# Reshaping a nanobody against the S1 motif domain of RRP5

The surface this nanobody covers is a set of strands and loops where exposed hydrophobic side chains lie beside arginines and lysines. It belongs to an S1 motif domain of the rRNA biogenesis protein RRP5 from Arabidopsis thaliana.

Target sequence: GDMISGRIRRVEPFGLFIDIDQTGMVGLCHISQLSDDRMENVQARYKAGESVRAKILKLDEEKKRISLGMK

Starting nanobody (VHH): QVQLVETGGGLVQPGGSLRLSCTASGFTFSDYLMHWVRQAPGKGLEWLSGITGEEGTAFYADSVKGRFTISRDNAKNTLYLQMNSLQPDDTAVYFCAKEPDDWRERGYGYWGQGTQVTVSS

Structure prediction before any mutation:
């Protein structure tokens, strides 16, 4: 998967929704993809508006869904 | 129209187990991340667990990790939550939720009527 940059749109207990730069699309990085050591308190570590880089794991063009990894 | 129906709740003693089921209709079940959330008396919603549609990757809140197991049967359009080592603090209405179609929307999308779990001696 290709690397992308984006900004955290919102933080949920189960992961991060990320506005992907210059695409108008939103990706999801669920908590299992945030760290190999299993990060358990996502809301304490990440904030909305924060810039991040992530890897595209899966693209569903029909439903406009992008699964992201940050490992 | 999306419809989610939770079943399997009931009264159980501390240390006991229950298995919740959620039957889904009105959408392609295997395409969507599904969640379990709960609401204890006088409290807000608490996210417990999620599972991805195609891959079946499960993830859990700290409060239930090791005690609860989420699973799904895509052929039966059914989501499950196996709950072990239940304690009085697990008393709540448990909801099955389907993620929103548009990830720009806040919230858990669609959810059912819930099933009551009561843990009491």

All structures and effects on binding described here are computed rather than measured. Numbering is sequential along each chain and follows no antibody scheme. Each trial changes the best binder so far, called the template, and is compared with it.

## Phe59→Asn and Trp103→Tyr

After Phe59→Asn in CDR2 and Trp103→Tyr in CDR3, does the binder attach better? Yes, it is predicted to, and both changes enter the template.

Phe59 lies against the target's Phe14, His30 and Ile31. Asparagine gives up His30 but adds a hydrogen bond to the backbone of target Pro13. Tyr103 keeps the tryptophan's contacts with target Phe17, Val26, Gly27, Leu28 and Arg65, trading contact with Ile66 and a backbone hydrogen bond to Arg10 for a hydrogen bond to Arg65. Binder Leu33 also settles against target Phe14 and His30. Smaller side chains may allow closer seating, but neither change can be credited alone.

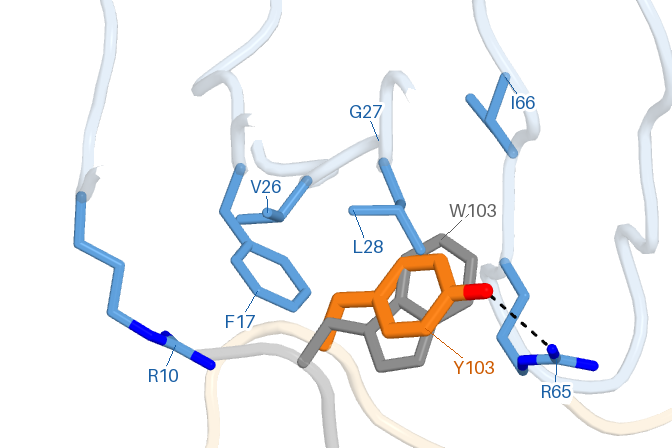
Trp103→Tyr, with the old side chain gray, the new one orange, and target residues including Phe17, Leu28 and Arg65 blue. Here and below, any dashes link polar atoms that lie close in one sampled model; some don't hold up in repeat predictions, and the text doesn't count them.

## Thr57→His

Is Thr57→His in CDR2 beneficial, detrimental or neutral? It is predicted to be beneficial, and His57 joins the template.

Threonine touches the target's His30 and Ser32, whereas histidine touches only Ser32. A salt bridge from binder Glu54 to target Lys58 also drops out, so the contacts do not explain the gain.

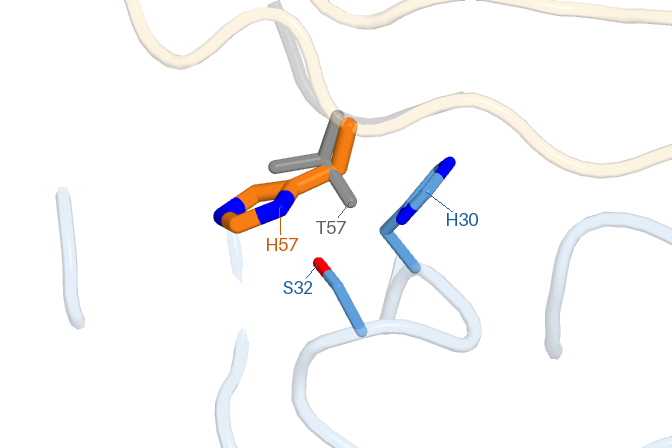
Thr57→His beside target His30 and Ser32.

## Thr52→Ile and Asn59→Phe

Do Thr52→Ile and Asn59→Phe, both in CDR2, weaken or strengthen the grip? They greatly weaken the predicted grip, and the template stays.

In the template, Thr52 rests on target His30 and Asn59 bonds to the backbone of target Pro13. The variant cannot be placed reliably, so its contacts are unknown. Two larger, nonpolar side chains may crowd this edge of the site.

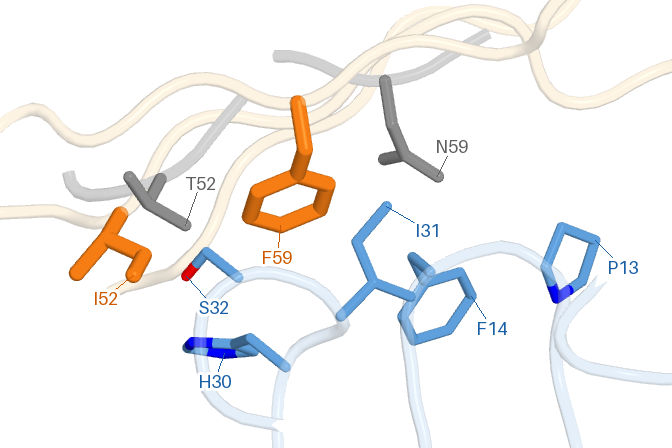
Thr52→Ile and Asn59→Phe near target Pro13, Phe14 and His30.

## Asn59→Phe and Glu99→His

Does the binder attach better with Asn59→Phe and the CDR3 change Glu99→His? No, it is predicted to attach far less well, and the pair is dropped.

No dependable binding arrangement emerges. Phenylalanine cannot supply the asparagine's hydrogen bond, and histidine lacks the negative charge behind Glu99's salt bridge to target Arg65. Either loss could matter.

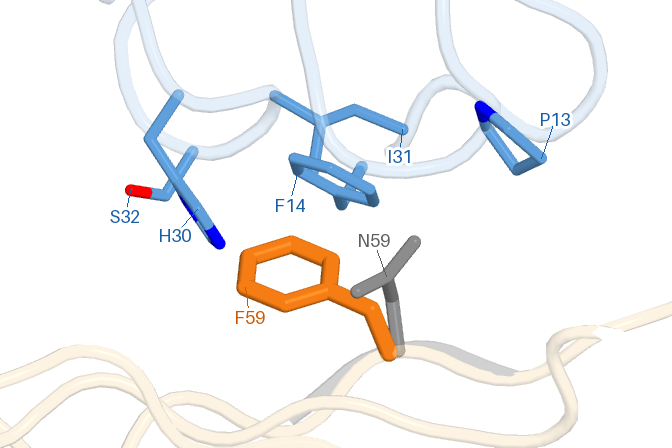
Asn59→Phe, laid onto the template's pose, near target Pro13, Phe14 and Ile31.

## Thr52→Gln and Tyr103→Asp

Which word fits Thr52→Gln with Tyr103→Asp: beneficial, detrimental or neutral? Detrimental, and strongly so in the prediction, so neither is kept.

The variant's position on the target is uncertain. Tyr103 covers the hydrophobic patch around target Phe17, Val26 and Leu28, where a short, charged aspartate would probably be costly to bury. The longer glutamine may also fit poorly where Thr52 meets target His30.

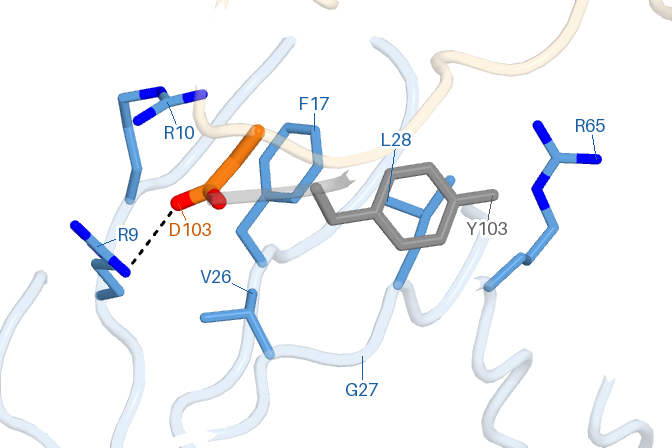
Tyr103→Asp with target Phe17, Val26, Leu28 and Arg65.

## Tyr32→Asp

Does Tyr32→Asp in CDR1 weaken or strengthen the grip? Neither: the predicted grip is essentially unchanged, and the template keeps tyrosine.

Tyr32 hydrogen-bonds to target Lys63 and leans on target Arg65. Aspartate forms salt bridges with both, while binder Asp31 gains one with Lys63. However, binder Tyr103 loses its hydrogen bond to Arg65, and the binder's positive Lys98 now lies near that arginine. The gains and costs appear to cancel.

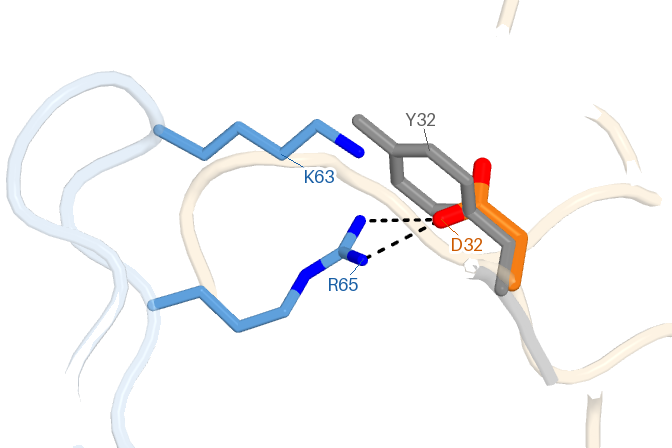
Tyr32→Asp beside target Lys63 and Arg65.

## Glu55→Asp and Tyr103→Trp

After Glu55→Asp in CDR2 and Tyr103→Trp, does the binder attach better? No, it is predicted to attach less well, and the template stands.

Neither acid at position 55 holds a consistent target contact. Trp103 regains target Ile66 and the backbone bond to Arg10, but the hydrogen bond to Arg65 goes, and binder Leu33 leaves target His30. Position 103 is the likelier cause, which would agree with the first trial, though neither trial isolates it.

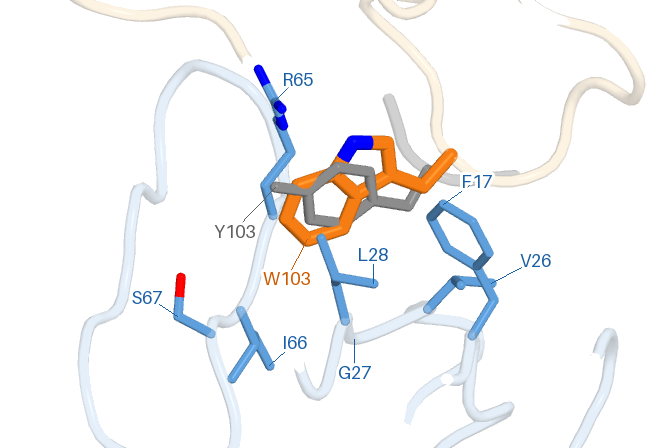
Tyr103→Trp among target Phe17, Val26, Leu28, Arg65 and Ile66.

## Glu99→Thr and Arg106→Met

Are Glu99→Thr and Arg106→Met in CDR3 beneficial, detrimental or neutral? Together they are predicted to be highly detrimental, and are set aside.

Thr99 loses the glutamate's salt bridge to target Arg65, and binder Pro100 loses its backbone hydrogen bond to the same residue. Met106 lies against target Arg10, which Arg106 only grazes. Loosening the hold on Arg65 plausibly outweighs this added packing.

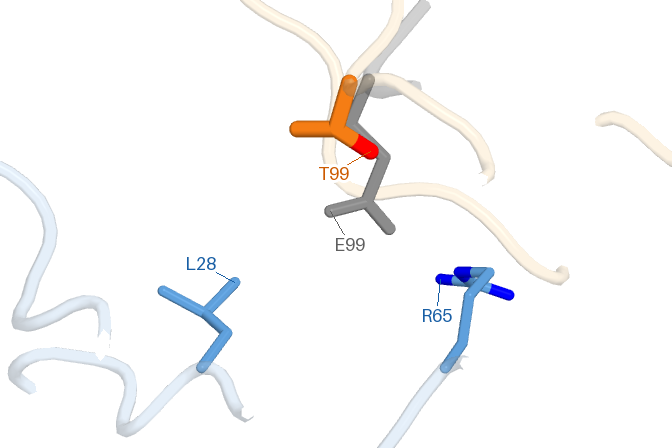
Glu99→Thr near target Leu28 and Arg65.

## His35→Met and Arg106→Trp

Do His35→Met in CDR1 and Arg106→Trp loosen or tighten the grip? They loosen the modelled grip sharply, and neither is carried forward.

Met35 touches target Phe14 as histidine does, but binder Asn59 loses contact with that ring. Trp106 packs against target Arg10, binder Gly107 adds a backbone bond to it, and binder Tyr108 closes on Phe14. A disturbed fit around Phe14 is possible, but the contacts do not account for so large a decline.

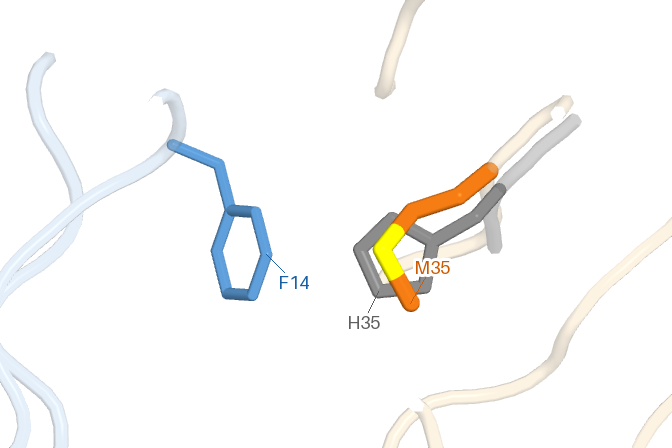
His35→Met beside target Phe14.

## Tyr32→Trp and Leu33→Gln

With Tyr32→Trp and Leu33→Gln in CDR1, does the binder attach better? No, predicted attachment is much poorer, and the template is retained.

The variant yields no trustworthy placement. Tryptophan lacks the tyrosine hydroxyl that likely bonds to target Lys63, and glutamine puts a polar amide where leucine meets target Phe14 and His30. Added bulk, lost hydrophobic packing or both may be responsible.

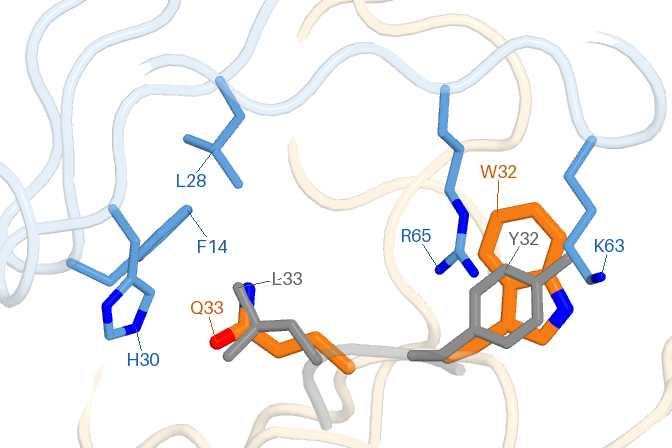
Tyr32→Trp and Leu33→Gln with target Phe14, His30, Lys63 and Arg65.

## Tyr108→Val

Is Tyr108→Val in CDR3 beneficial, detrimental or neutral? It is computed to be detrimental, so tyrosine stays.

Tyr108 only brushes the target's Glu12 and Phe14, and valine makes no lasting contact. This single change shows that a lightly engaged residue can count, perhaps because its ring shelters Phe14 or supports the shape of CDR3.

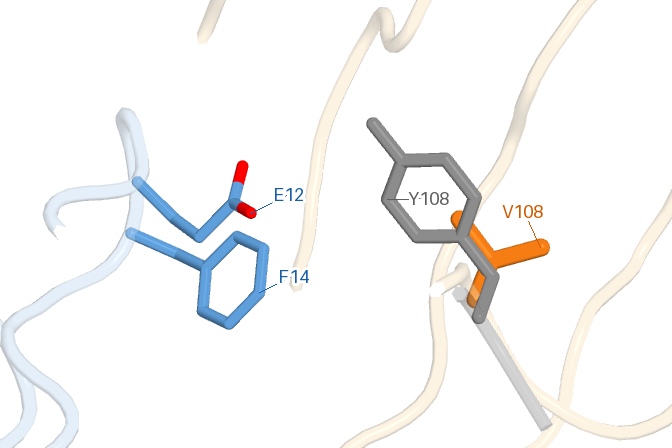
Tyr108→Val near target Glu12 and Phe14.

## Asp31→Thr and Leu33→Tyr

Do Asp31→Thr and Leu33→Tyr in CDR1 weaken or strengthen the grip? They are predicted to weaken it severely, and are discarded.

The new contacts cannot be read with confidence. Asp31 only skims target Arg65, though its charge suits that basic neighborhood. Tyrosine may be too large for Leu33's place against target Phe14 and His30. Both leucine replacements so far accompany large losses, but each comes with a second change.

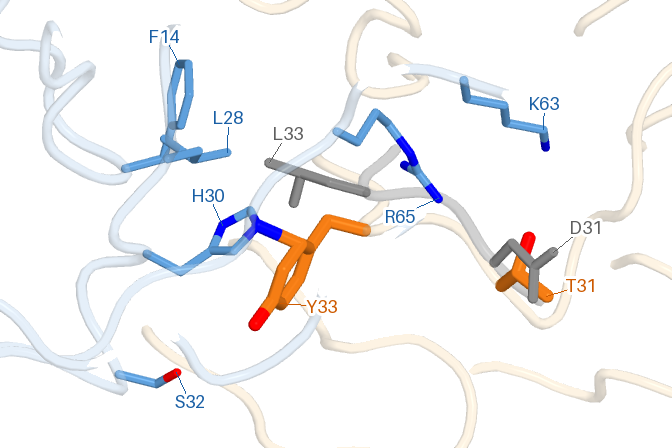
Asp31→Thr and Leu33→Tyr with target Phe14, His30, Lys63 and Arg65.

## His35→Met and Arg104→Tyr

Does the binder attach better after His35→Met and the CDR3 change Arg104→Tyr? No, it is expected to attach far less well, and the template holds.

Arg104 makes a backbone hydrogen bond to target Arg9 and rests on Val26, although it sits near the like charge of target Lys64. Tyrosine would remove that repulsion, yet the variant finds no convincing position. Because His35→Met also appears in an earlier large loss, the blame cannot be assigned to Tyr104.

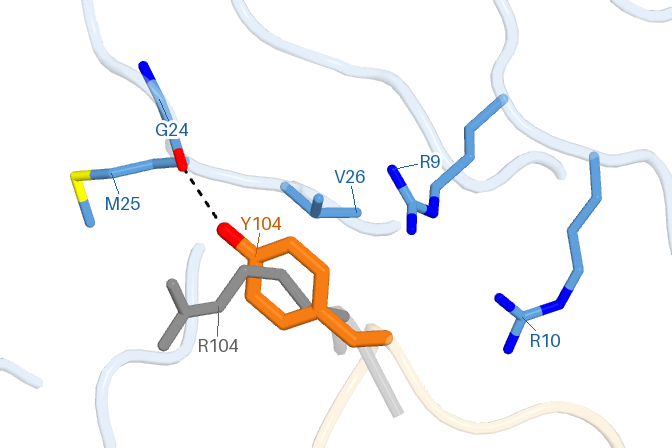
Arg104→Tyr near target Arg9, Arg10 and Val26.

## Asp101→Tyr

Which describes Asp101→Tyr in CDR3: beneficial, detrimental or neutral? It is predicted to be very detrimental, so aspartate remains.

Asp101 makes only glancing contact with target Lys63, Lys64 and Arg65, yet replacing it leaves the complex without a reliable arrangement. Its charge may attract this basic cluster from a distance, or a bulky ring may distort the binder's loop.

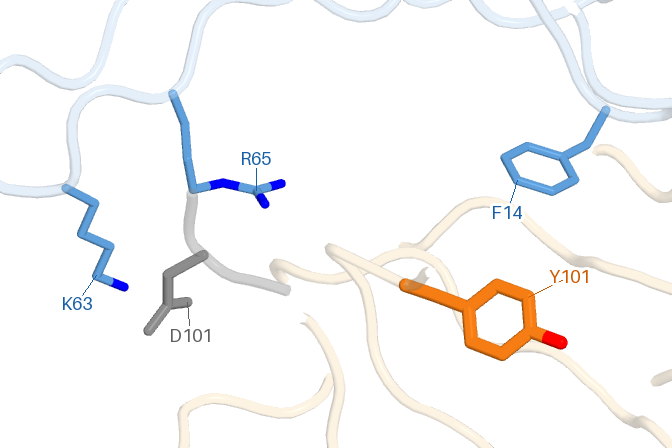
Asp101→Tyr, laid onto the template's pose, with target Phe14, Lys63 and Arg65.

## Tyr32→Asp and Arg106→Glu

Do Tyr32→Asp and Arg106→Glu weaken or strengthen the grip? They strengthen the predicted grip, and both enter the template.

Asp32 repeats its earlier trade, forming salt bridges with target Lys63 and Arg65 while binder Tyr103 loses its hydrogen bond. Where Arg106 scarcely reaches target Arg10, Glu106 forms salt bridges with both Arg9 and Arg10. Since Tyr32→Asp alone is neutral, the gain points to Glu106, at least alongside Asp32. Charge pairing, which methionine and tryptophan cannot offer here, is the likely reason.

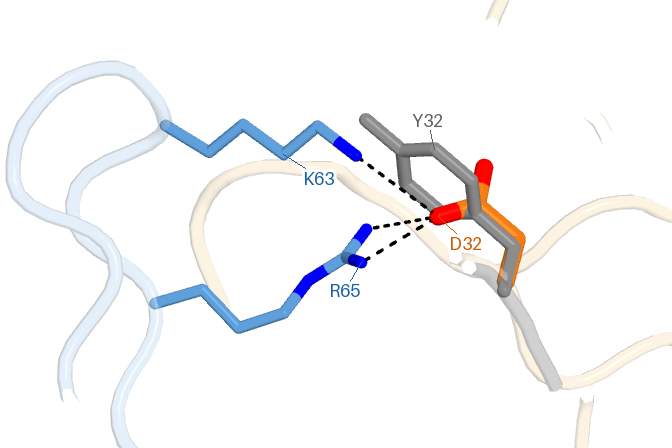
Tyr32→Asp with target Lys63 and Arg65.

## Pro100→Thr and Tyr108→Phe

After Pro100→Thr and Tyr108→Phe in CDR3, does the binder attach better? No, modelled attachment is far weaker, and neither change is adopted.

Thr100 keeps the backbone hydrogen bond to target Arg65, but Phe108 only grazes target Phe14, against which Tyr108 packs in this template. Salt bridges from binder Glu99 to Arg65 and from binder Asp31 to target Lys63 vanish, although Glu99 gains a backbone bond to Arg65. Losing proline's rigidity may rearrange the loop, and the missing hydroxyl could also contribute.

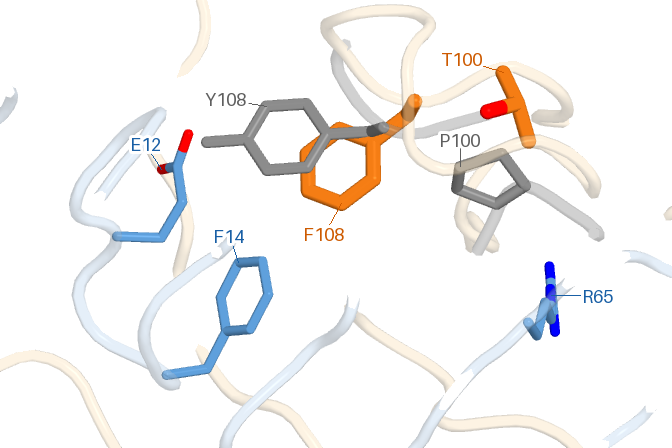
Pro100→Thr and Tyr108→Phe near target Glu12, Phe14 and Arg65.

## Tyr32→Asp, Thr57→His, Phe59→Asn, Trp103→Tyr and Arg106→Glu together

The best design overall carries these five changes: QVQLVETGGGLVQPGGSLRLSCTASGFTFSDDLMHWVRQAPGKGLEWLSGITGEEGHANYADSVKGRFTISRDNAKNTLYLQMNSLQPDDTAVYFCAKEPDDYREEGYGYWGQGTQVTVSS

It is predicted to bind far better than the starting nanobody, with moderate confidence in the modelled interface.

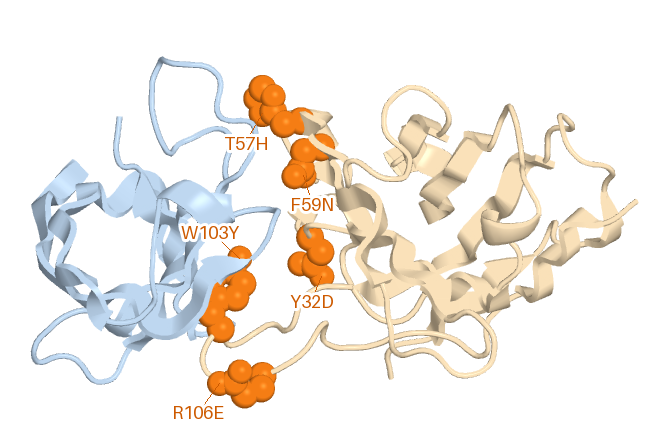
The whole final complex, with the target pale blue, the binder pale orange and the side chains that differ from the start as orange spheres.

## What this target wants

The predictions favor acidic side chains facing the target's basic patches: binder Asp31, Asp32, Glu99 and Asp101 around Lys63 and Arg65, and binder Glu106 against Arg9 and Arg10. New salt bridges need not help, however, when other bonds are given up for them.

On the target's Phe17, Val26 and Leu28 patch, they favor an aromatic residue at binder position 103, with tyrosine apparently ahead of tryptophan. Around target Phe14, the preferred design places Leu33, His35, framework Trp47 and Tyr108, along with a small, polar Asn59 that bonds to the target backbone. Binder His57 is favored for reasons the contacts leave open.

The clearest changes to avoid are Asp101→Tyr and Tyr108→Val, even though both original residues can look peripheral. Paired changes also caution against removing the acid at binder position 99, putting one at 103, or replacing Leu33, His35, Thr52 or Pro100.